Target: the Sushi domain of rat mannan-binding lectin serine protease 2, with sequence IDCGPPDDLPNGHVDYITGPEVTTYKAVIQYSCEETFYTMSSNGKYVCEADGFWTSSKGEKSLPVCKP

Starting antibody Fv, numbered sequentially along the heavy chain (HC) and along the light chain (LC): VH: QVQLQQSGPRLVRPSQTLSLTCAISGDSVDIKYIDWSWIRQSPSRGLEWLGRTLWNSPWDNKYAVSVESRITVNPDTSRNQFTLQLNSVTPEDTALYYCARIDYEDIPYGGFDYWGQGTLVTVSS VL: QSALTQPASVSGSPGQSITISCTGTSSDVRNLNSVHWYQQHPDKAPKVLLYEDDERASGVSSRFSGSKSGNTASLTISGLQAEDQADYHCQSYAGSGRYVFGGGTKLTVL

Structure prediction before any mutation:
Amino acid sequence: IDCGPPDDLPNGHVDYITGPEVTTYKAVIQYSCEETFYTMSSNGKYVCEADGFWTSSKGEKSLPVCKP
Amino acid sequence: QVQLQQSGPRLVRPSQTLSLTCAISGDSVDIKYIDWSWIRQSPSRGLEWLGRTLWNSPWDNKYAVSVESRITVNPDTSRNQFTLQLNSVTPEDTALYYCARIDYEDIPYGGFDYWGQGTLVTVSS
Amino acid sequence: QSALTQPASVSGSPGQSITISCTGTSSDVRNLNSVHWYQQHPDKAPKVLLYEDDERASGVSSRFSGSKSGNTASLTISGLQAEDQADYHCQSYAGSGRYVFGGGTKLTVL
């Protein structure tokens, strides 16, 4: 299973926690907002699950949002 | 039951290399996506993450900026352990050293769920 | 100075509630969405209490809860008990695969 590259986060970026550009089953990524004055709508941690989707620890598949 | 058992010297002289070992039982060091970290604790700086090794075909190592020029974390699959080497130590490296892990596959995951017993290392002439 | 600021000490009486804050103070701490909390009794290794801001680790009492607002995470302990007397640490992601701990908070139960 490979979830492919995660979507870009507007006003943010992604770090590959489990290694550079690793997108296979159970890989972990962390979204962060570009500036500290932004508030992220979720914790930003996503895992590549068996269904081939990046999924947050709370079960969300949509991107987080960086709000000013 | 995962257990982390630390070993290594308790006294190191300035300018020498501090070497510690963390032996793992109940798990394998080369299980994919487990972060095997070293963390130290001192009264002046509290808990301070130093670095980690992680198997993802290949090994991925990350180190804290404050020590990255002096630190190496190495896995040893044959002995099921991982090691810390910290070069050119000074008295400011005196601390209680822990090994710990993050299992990124666990739910809920994150955080350091298993810790070694700690090794107090004194750097002194 | 730590990139995560915690109060040095907090005290409370048995049965009361207390809150320990953890605030990001460095540009290197880009968000606190993955804040973890640890309890450390004297001469013991830290033990994880909360994962990911508010998820209690297995076996942790519901008296422990977490929240986050803006760049500040909070650990709340309700119904304080004597065994809650310990040091408490927050830990967050610091970018580029790195982690940072707060300076720690000593909780005294009077």

All structures and binding outcomes described here were computed by a model, and none was measured.

## Design 1: HC I107Y and P108Y

HC I107Y with HC P108Y, both in CDR-H3, was a predicted loss for binding relative to the starting antibody. The changes put two large aromatic side chains next to each other and removed a proline's restraint on the loop. Neither antibody could be placed reliably on the target, so contacts offered no explanation. The starting antibody remained the parent, the best design so far and the base for further changes.

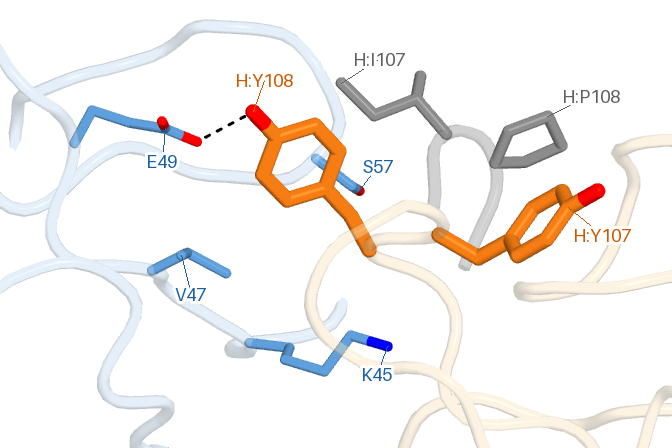
HC I107Y and P108Y near target K45, V47, E49 and S57, with the parent laid onto the new pose (old side chains gray, new ones orange, target residues blue). Throughout, dashed lines are the polar contacts of just the one model drawn; the discussion ignores those that don't recur across predictions.

## Design 2: LC V29Q

This design carried LC V29Q in CDR-L1, and predicted affinity for the target worsened. A small hydrophobic side chain became a longer, polar one. The binding mode was uncertain both before and after, so the loss could not be traced to any interaction, and valine was kept.

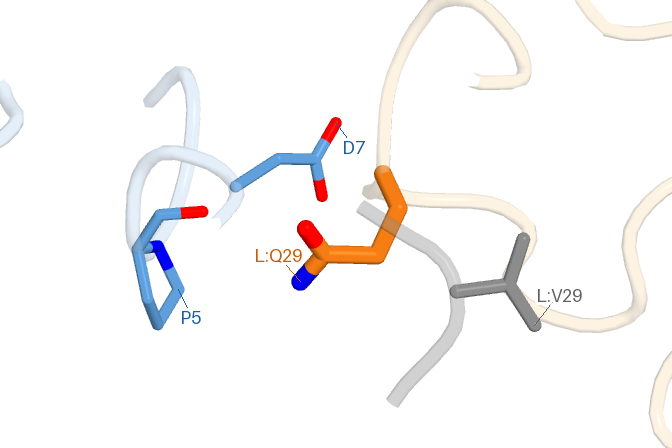
LC V29Q with target P5 and D7, the parent superimposed on the new pose.

## Design 3: HC K32S

Modelled affinity after HC K32S, in CDR-H1, was reduced. Serine removed a positive charge and most of the side chain's reach, but with no dependable complex for either version, it was unclear whether either mattered. The change was dropped.

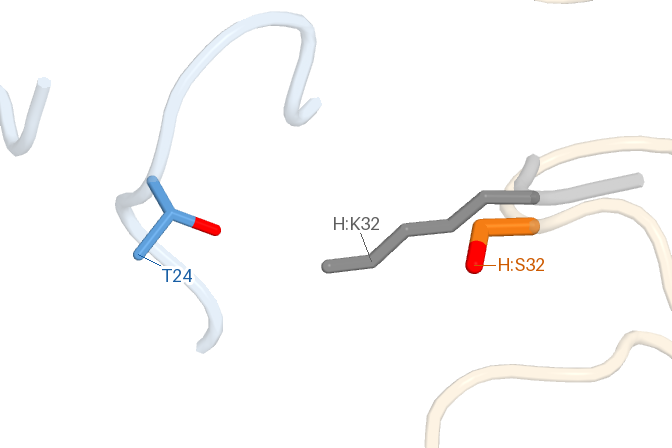
HC K32S shown with target T24.

## Design 4: HC P108Y and G110D

With HC P108Y and HC G110D made in CDR-H3, recognition of the target was predicted to improve. Unlike its parent, this antibody settled into a well-defined complex. HC Y108 lay against target S57 and K58 and hydrogen-bonded to that lysine, while HC D110 rested on target K45 and formed a salt bridge with it.

An acid and a polar aromatic ring both suit a surface bearing lysines, and they may have anchored the loop. Because they arrived together, neither could take sole credit. This design became the parent.

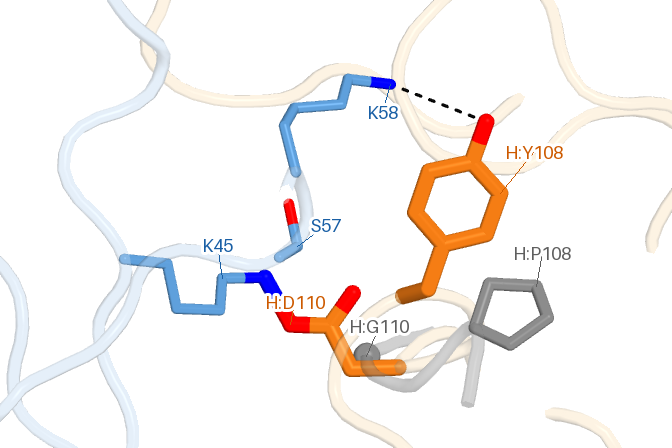
HC P108Y and G110D beside target K45, S57 and K58.

## Design 5: HC Y33F

Against the parent, HC Y33F in CDR-H1 likely won on predicted binding. The tyrosine had sat against target T18, K26 and A27; phenylalanine held those contacts and added target V22. The patch offers methyl groups and the aliphatic stem of a lysine, so a ring without a hydroxyl plausibly fitted it better. The change was carried forward.

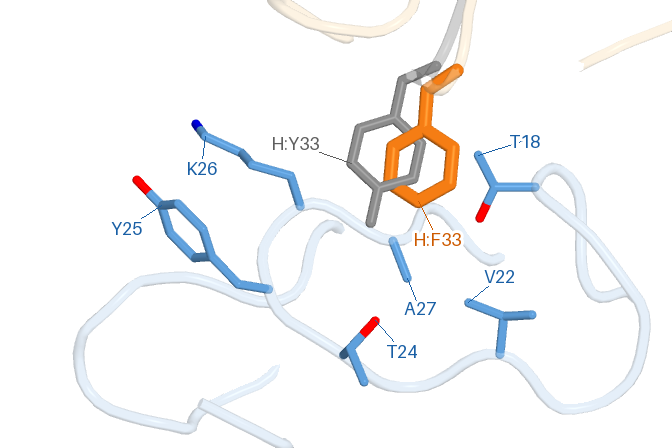
HC Y33F among target T18, V22, T24, Y25, K26 and A27.

## Design 6: LC S96K

LC S96K, in CDR-L3, appeared to impair binding in the model. Serine and lysine both hydrogen-bonded to target D15 through their backbone, and the new charge formed no salt bridge with it. Elsewhere, HC I107 lost contact with target Y46 but bonded to target K45, and HC N56 and Y108 picked up contacts with target V22 and E49, respectively. These shifts did not account for the loss. Serine stayed.

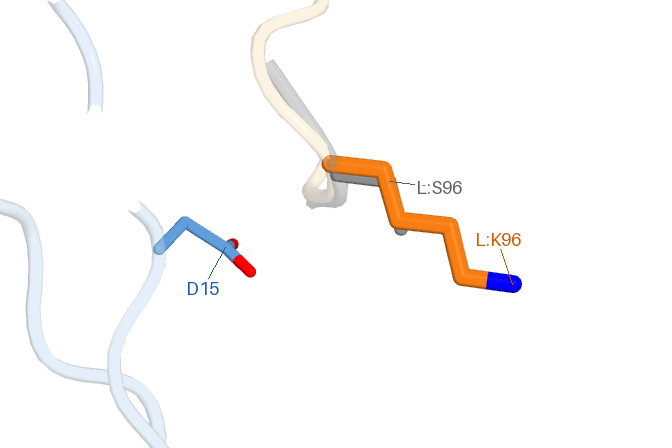
LC S96K next to target D15.

## Design 7: HC I107F, LC N31L and LC D53H

The combination of HC I107F, LC N31L and LC D53H was a large predicted loss for binding. In the parent, HC I107 in CDR-H3 nestled among target V28, K45, Y46, V47 and S57. LC N31 in CDR-L1 hydrogen-bonded to the backbone of target Y38, and LC D53 in CDR-L2 to target N43.

After the changes, the model could no longer position the antibody with confidence. Leucine cannot supply asparagine's side-chain hydrogen bond, histidine differs from aspartate in shape and charge, and phenylalanine needs more room than isoleucine. Any of these might have contributed, and all were discarded.

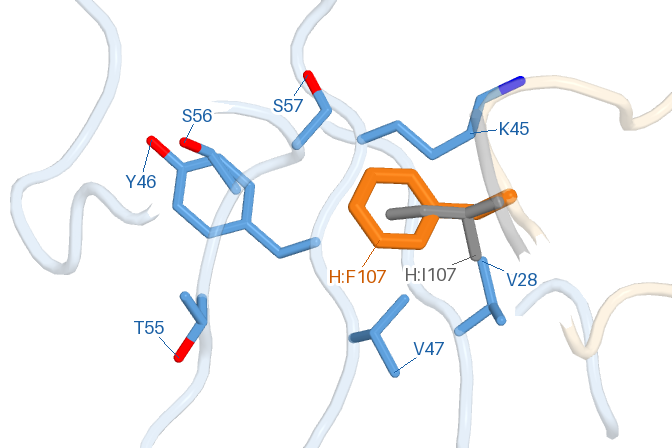
HC I107F with target V28, K45, Y46, V47 and T55 to S57.

## Design 8: LC R30L

The change was LC R30L in CDR-L1, and computed affinity worsened. Arginine had only grazed target C33, and leucine found no lasting contact. Although the heavy chain gained some contacts, LC D53 and the framework residue LC K68 both lost hydrogen bonds to target N43. The cost may therefore have been indirect, through a shift in how the light chain sat. The parent was retained.

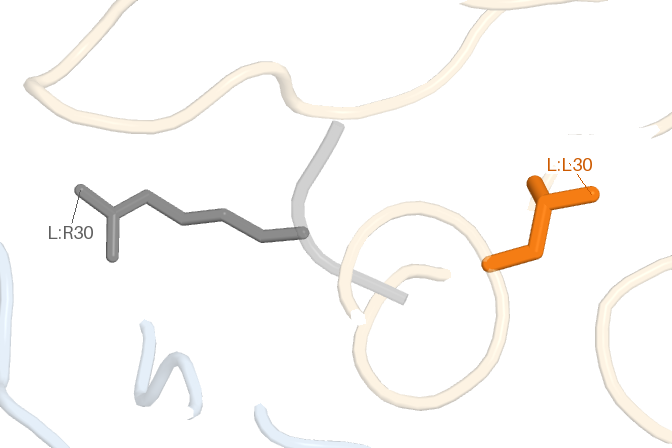
LC R30L, with the parent laid onto the new pose and no target residue near enough to draw.

## Design 9: LC N31V

Expected affinity for the target after LC N31V was reduced. Valine has no polar side-chain group, and the hydrogen bond from this CDR-L1 position to the backbone of target Y38 disappeared. So did the bonds from LC D53 and K68 to target N43 and from LC E52 to target S57. New contacts from HC D60 and Y108 evidently did not compensate. The asparagine, which seemed to help hold a wider polar network in place, was kept.

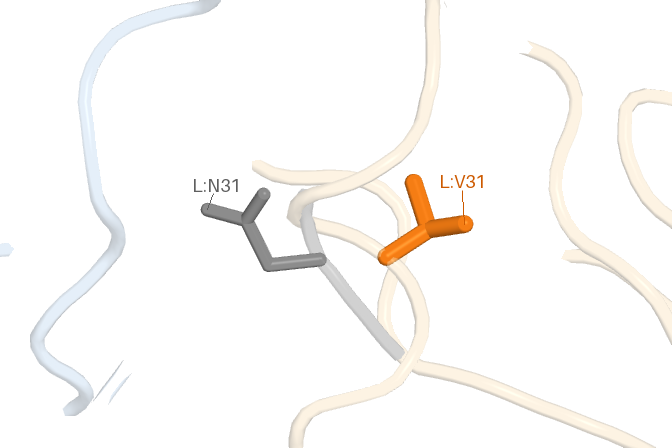
LC N31V, with the parent superimposed on the new pose and no target residue within drawing range.

## Design 10: HC D110S

With HC D110S made in CDR-H3, recognition of the target was predicted to continue about unaltered. Serine replaced the salt bridge to target K45 with a hydrogen bond to the same residue. LC E52 lost its bond to target N43, while new contacts included a bond from LC S27 to target E35. The tie suggested that a neutral polar partner for the lysine could serve here, though the other shifts may have helped. The parent kept its aspartate.

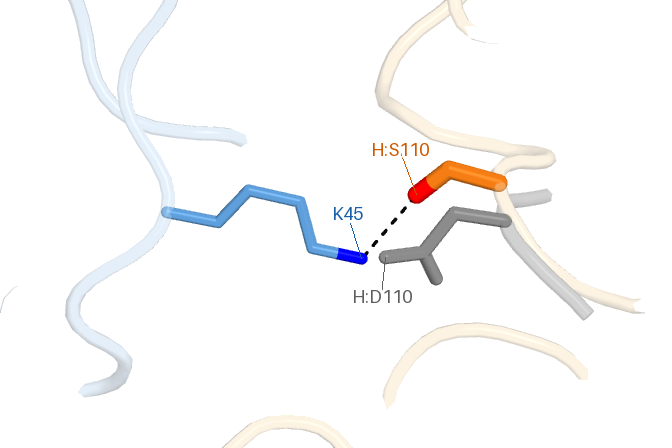
HC D110S beside target K45.

## Design 11: LC G97V

Compared with the parent, LC G97V in CDR-L3 likely won on modelled binding. Glycine had only brushed target D15 and I17, whereas valine packed against the isoleucine. Covering that hydrophobic side chain with a small branched one probably explained the gain, which came even though HC I107 lost contact with target Y46. This design became the parent.

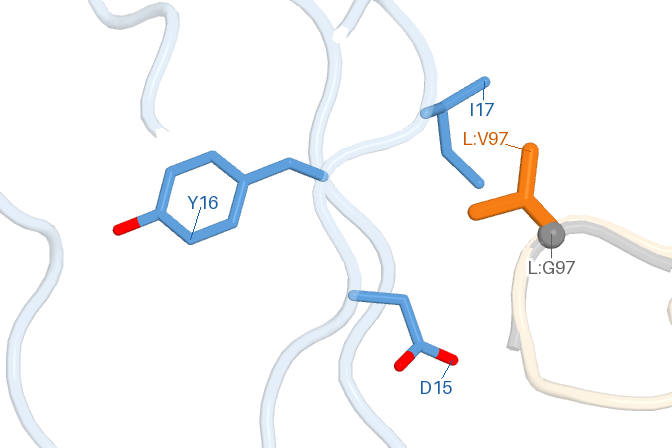
LC G97V alongside target D15, Y16 and I17.

## Design 12: HC I107Y, LC N33Q and LC Y99W

Together, HC I107Y, LC N33Q and LC Y99W appeared to improve computed binding. In CDR-H3, HC I107 had lain against target V28, K45 and V47; the tyrosine met target V47 and S57 and bonded through its backbone to target K45. In CDR-L1, LC Q33 kept the asparagine's hydrogen bond to the backbone of target N43 and added one to the backbone of target Y31, plausibly through its longer reach.

LC W99 in CDR-L3 hardly reached target I17, much like the tyrosine before it, and LC R30 gained a contact with target T36. No change was tested alone, so the credit could not be divided. All three were carried forward.

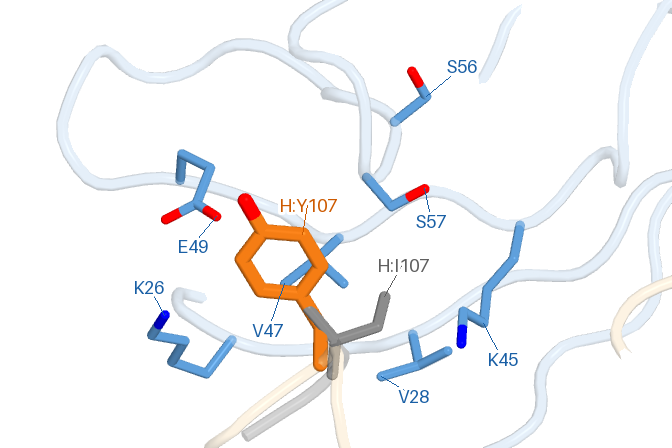
HC I107Y with target K26, V28, K45, V47, E49, S56 and S57.

## Design 13: LC V97G

The reversion LC V97G was a loss for predicted binding. Packing against target I17 gave way to glancing contact with target D15 and I17, and, among several shifts elsewhere, LC Q33 lost its bond to the backbone of target N43. The result supported the idea that this CDR-L3 position needed a side chain to cover the isoleucine. Valine stayed.

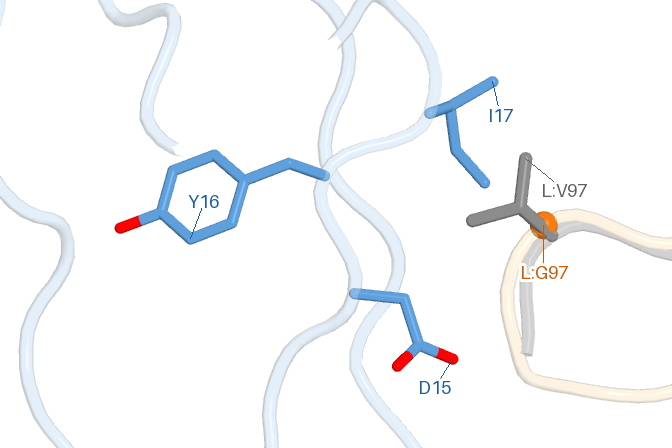
LC V97G near target D15, Y16 and I17.

## Design 14: LC V97F

This design introduced LC V97F, and modelled affinity for the target worsened. Phenylalanine spread across target D15, Y16 and I17, where valine had met only the isoleucine, and HC Y108 and LC S27 also gained contacts. However, LC Q33 lost its bonds to the backbone of target Y31 and N43. The larger ring may have nudged the light chain out of register, so that broader contact came at the expense of well-placed hydrogen bonds. The parent was retained.

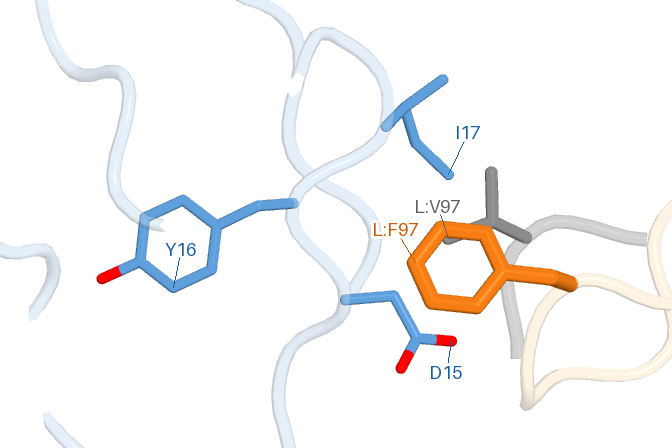
LC V97F shown with target D15, Y16 and I17.

## Design 15: HC Y107I, LC G95S and LC S96G

Predicted affinity after HC Y107I, LC G95S and LC S96G was probably reduced. Isoleucine preserved the tyrosine's contacts and also leaned on target K45. In CDR-L3, LC S95 hydrogen-bonded to target H13, where glycine had skimmed target D15, and LC G96 kept the backbone bond to that aspartate.

CDR-L1 changed partners: LC R30 bonded to the backbone of target C33 and E34, while LC N31 and Q33 lost their bonds to the backbone of target Y38, Y31 and N43. That trade may have been unfavorable, but it could not be pinned on one change. None was adopted.

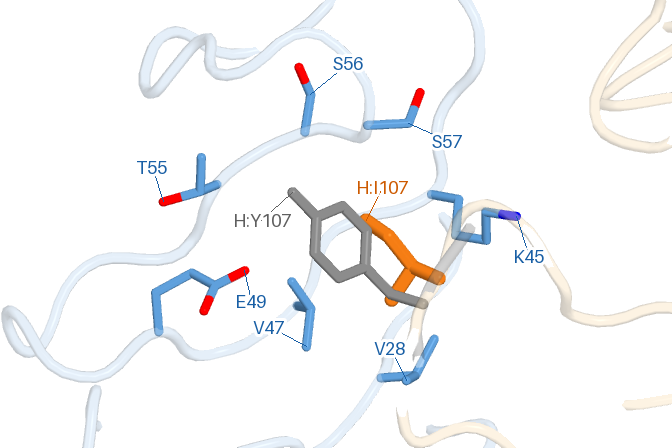
HC Y107I with target V28, K45, V47, E49 and T55 to S57.

## Design 16: HC P58Q

With HC P58Q made in CDR-H2, recognition of the target was expected to improve slightly. Neither residue made a consistent contact with the target. Elsewhere, HC E105 came to rest on target K26 and LC S34 hydrogen-bonded to target N43, while HC D60 lost contact with target P20. Any benefit was presumably indirect, perhaps from freeing the loop's backbone. This design became the parent.

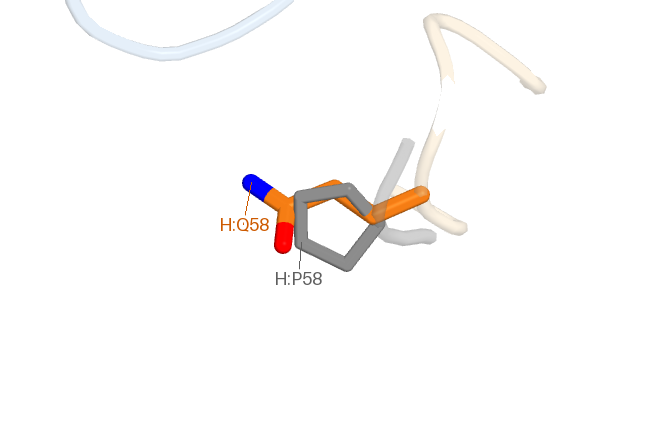
HC P58Q, with no target residue close enough to appear.

## Design 17: LC S27L

Against the parent, LC S27L in CDR-L1 likely tied on predicted binding. Both side chains made only marginal contact with target T36, suggesting a rim position with little for leucine to bury. LC R30 gained contacts with target E34 and E35, and HC E105 lost its contact with target K26. Serine was kept.

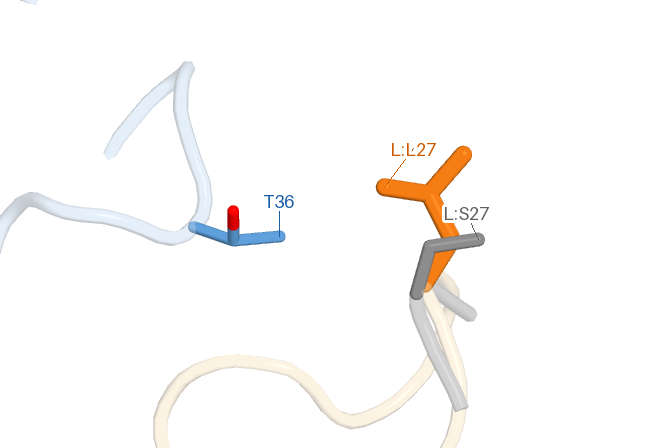
LC S27L next to target T36.

## The final design and what the target favored

Design 16 was the best overall and was predicted to bind far better than the starting antibody, with a confidently modelled interface. It carried HC Y33F, P58Q, I107Y, P108Y and G110D, and LC N33Q, G97V and Y99W.

Final sequence: VH: QVQLQQSGPRLVRPSQTLSLTCAISGDSVDIKFIDWSWIRQSPSRGLEWLGRTLWNSQWDNKYAVSVESRITVNPDTSRNQFTLQLNSVTPEDTALYYCARIDYEDYYYDGFDYWGQGTLVTVSS VL: QSALTQPASVSGSPGQSITISCTGTSSDVRNLQSVHWYQQHPDKAPKVLLYEDDERASGVSSRFSGSKSGNTASLTISGLQAEDQADYHCQSYAGSVRWVFGGGTKLTVL

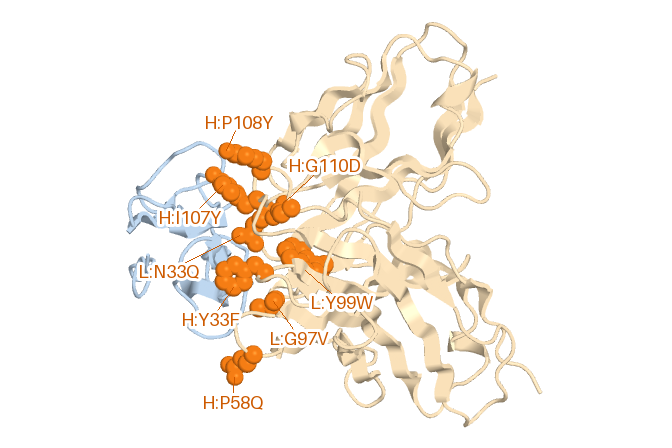
The whole final complex, with the target pale blue, the antibody pale orange and side chains that differ from the start as orange spheres.

The predictions favored snug nonpolar cover around target I17, T18, V22, A27 and V28. That meant phenylalanine over tyrosine at HC 33 and valine over glycine or phenylalanine at LC 97, with HC L54 and Y104 completing the patch. Target K45 paired with LC E52 and with HC 110, where aspartate and serine did about equally well. Tyrosines at HC 107 and 108 entered only in combinations and were not among the final model's main contacts, so their individual value remained unclear.

On the light chain, the predictions favored polar side chains placed for hydrogen bonding: LC N31 and Q33 to the target backbone, LC S34, E52, D53 and K68 around target N43, and LC Y93 to target D15. They argued against hydrophobic replacements at LC 30 and 31, lysine at LC 96 and a bulky ring at LC 97. Designs that gave up the bonds of LC N31 or Q33 tended to fare worse in the model, even when they gained contacts elsewhere.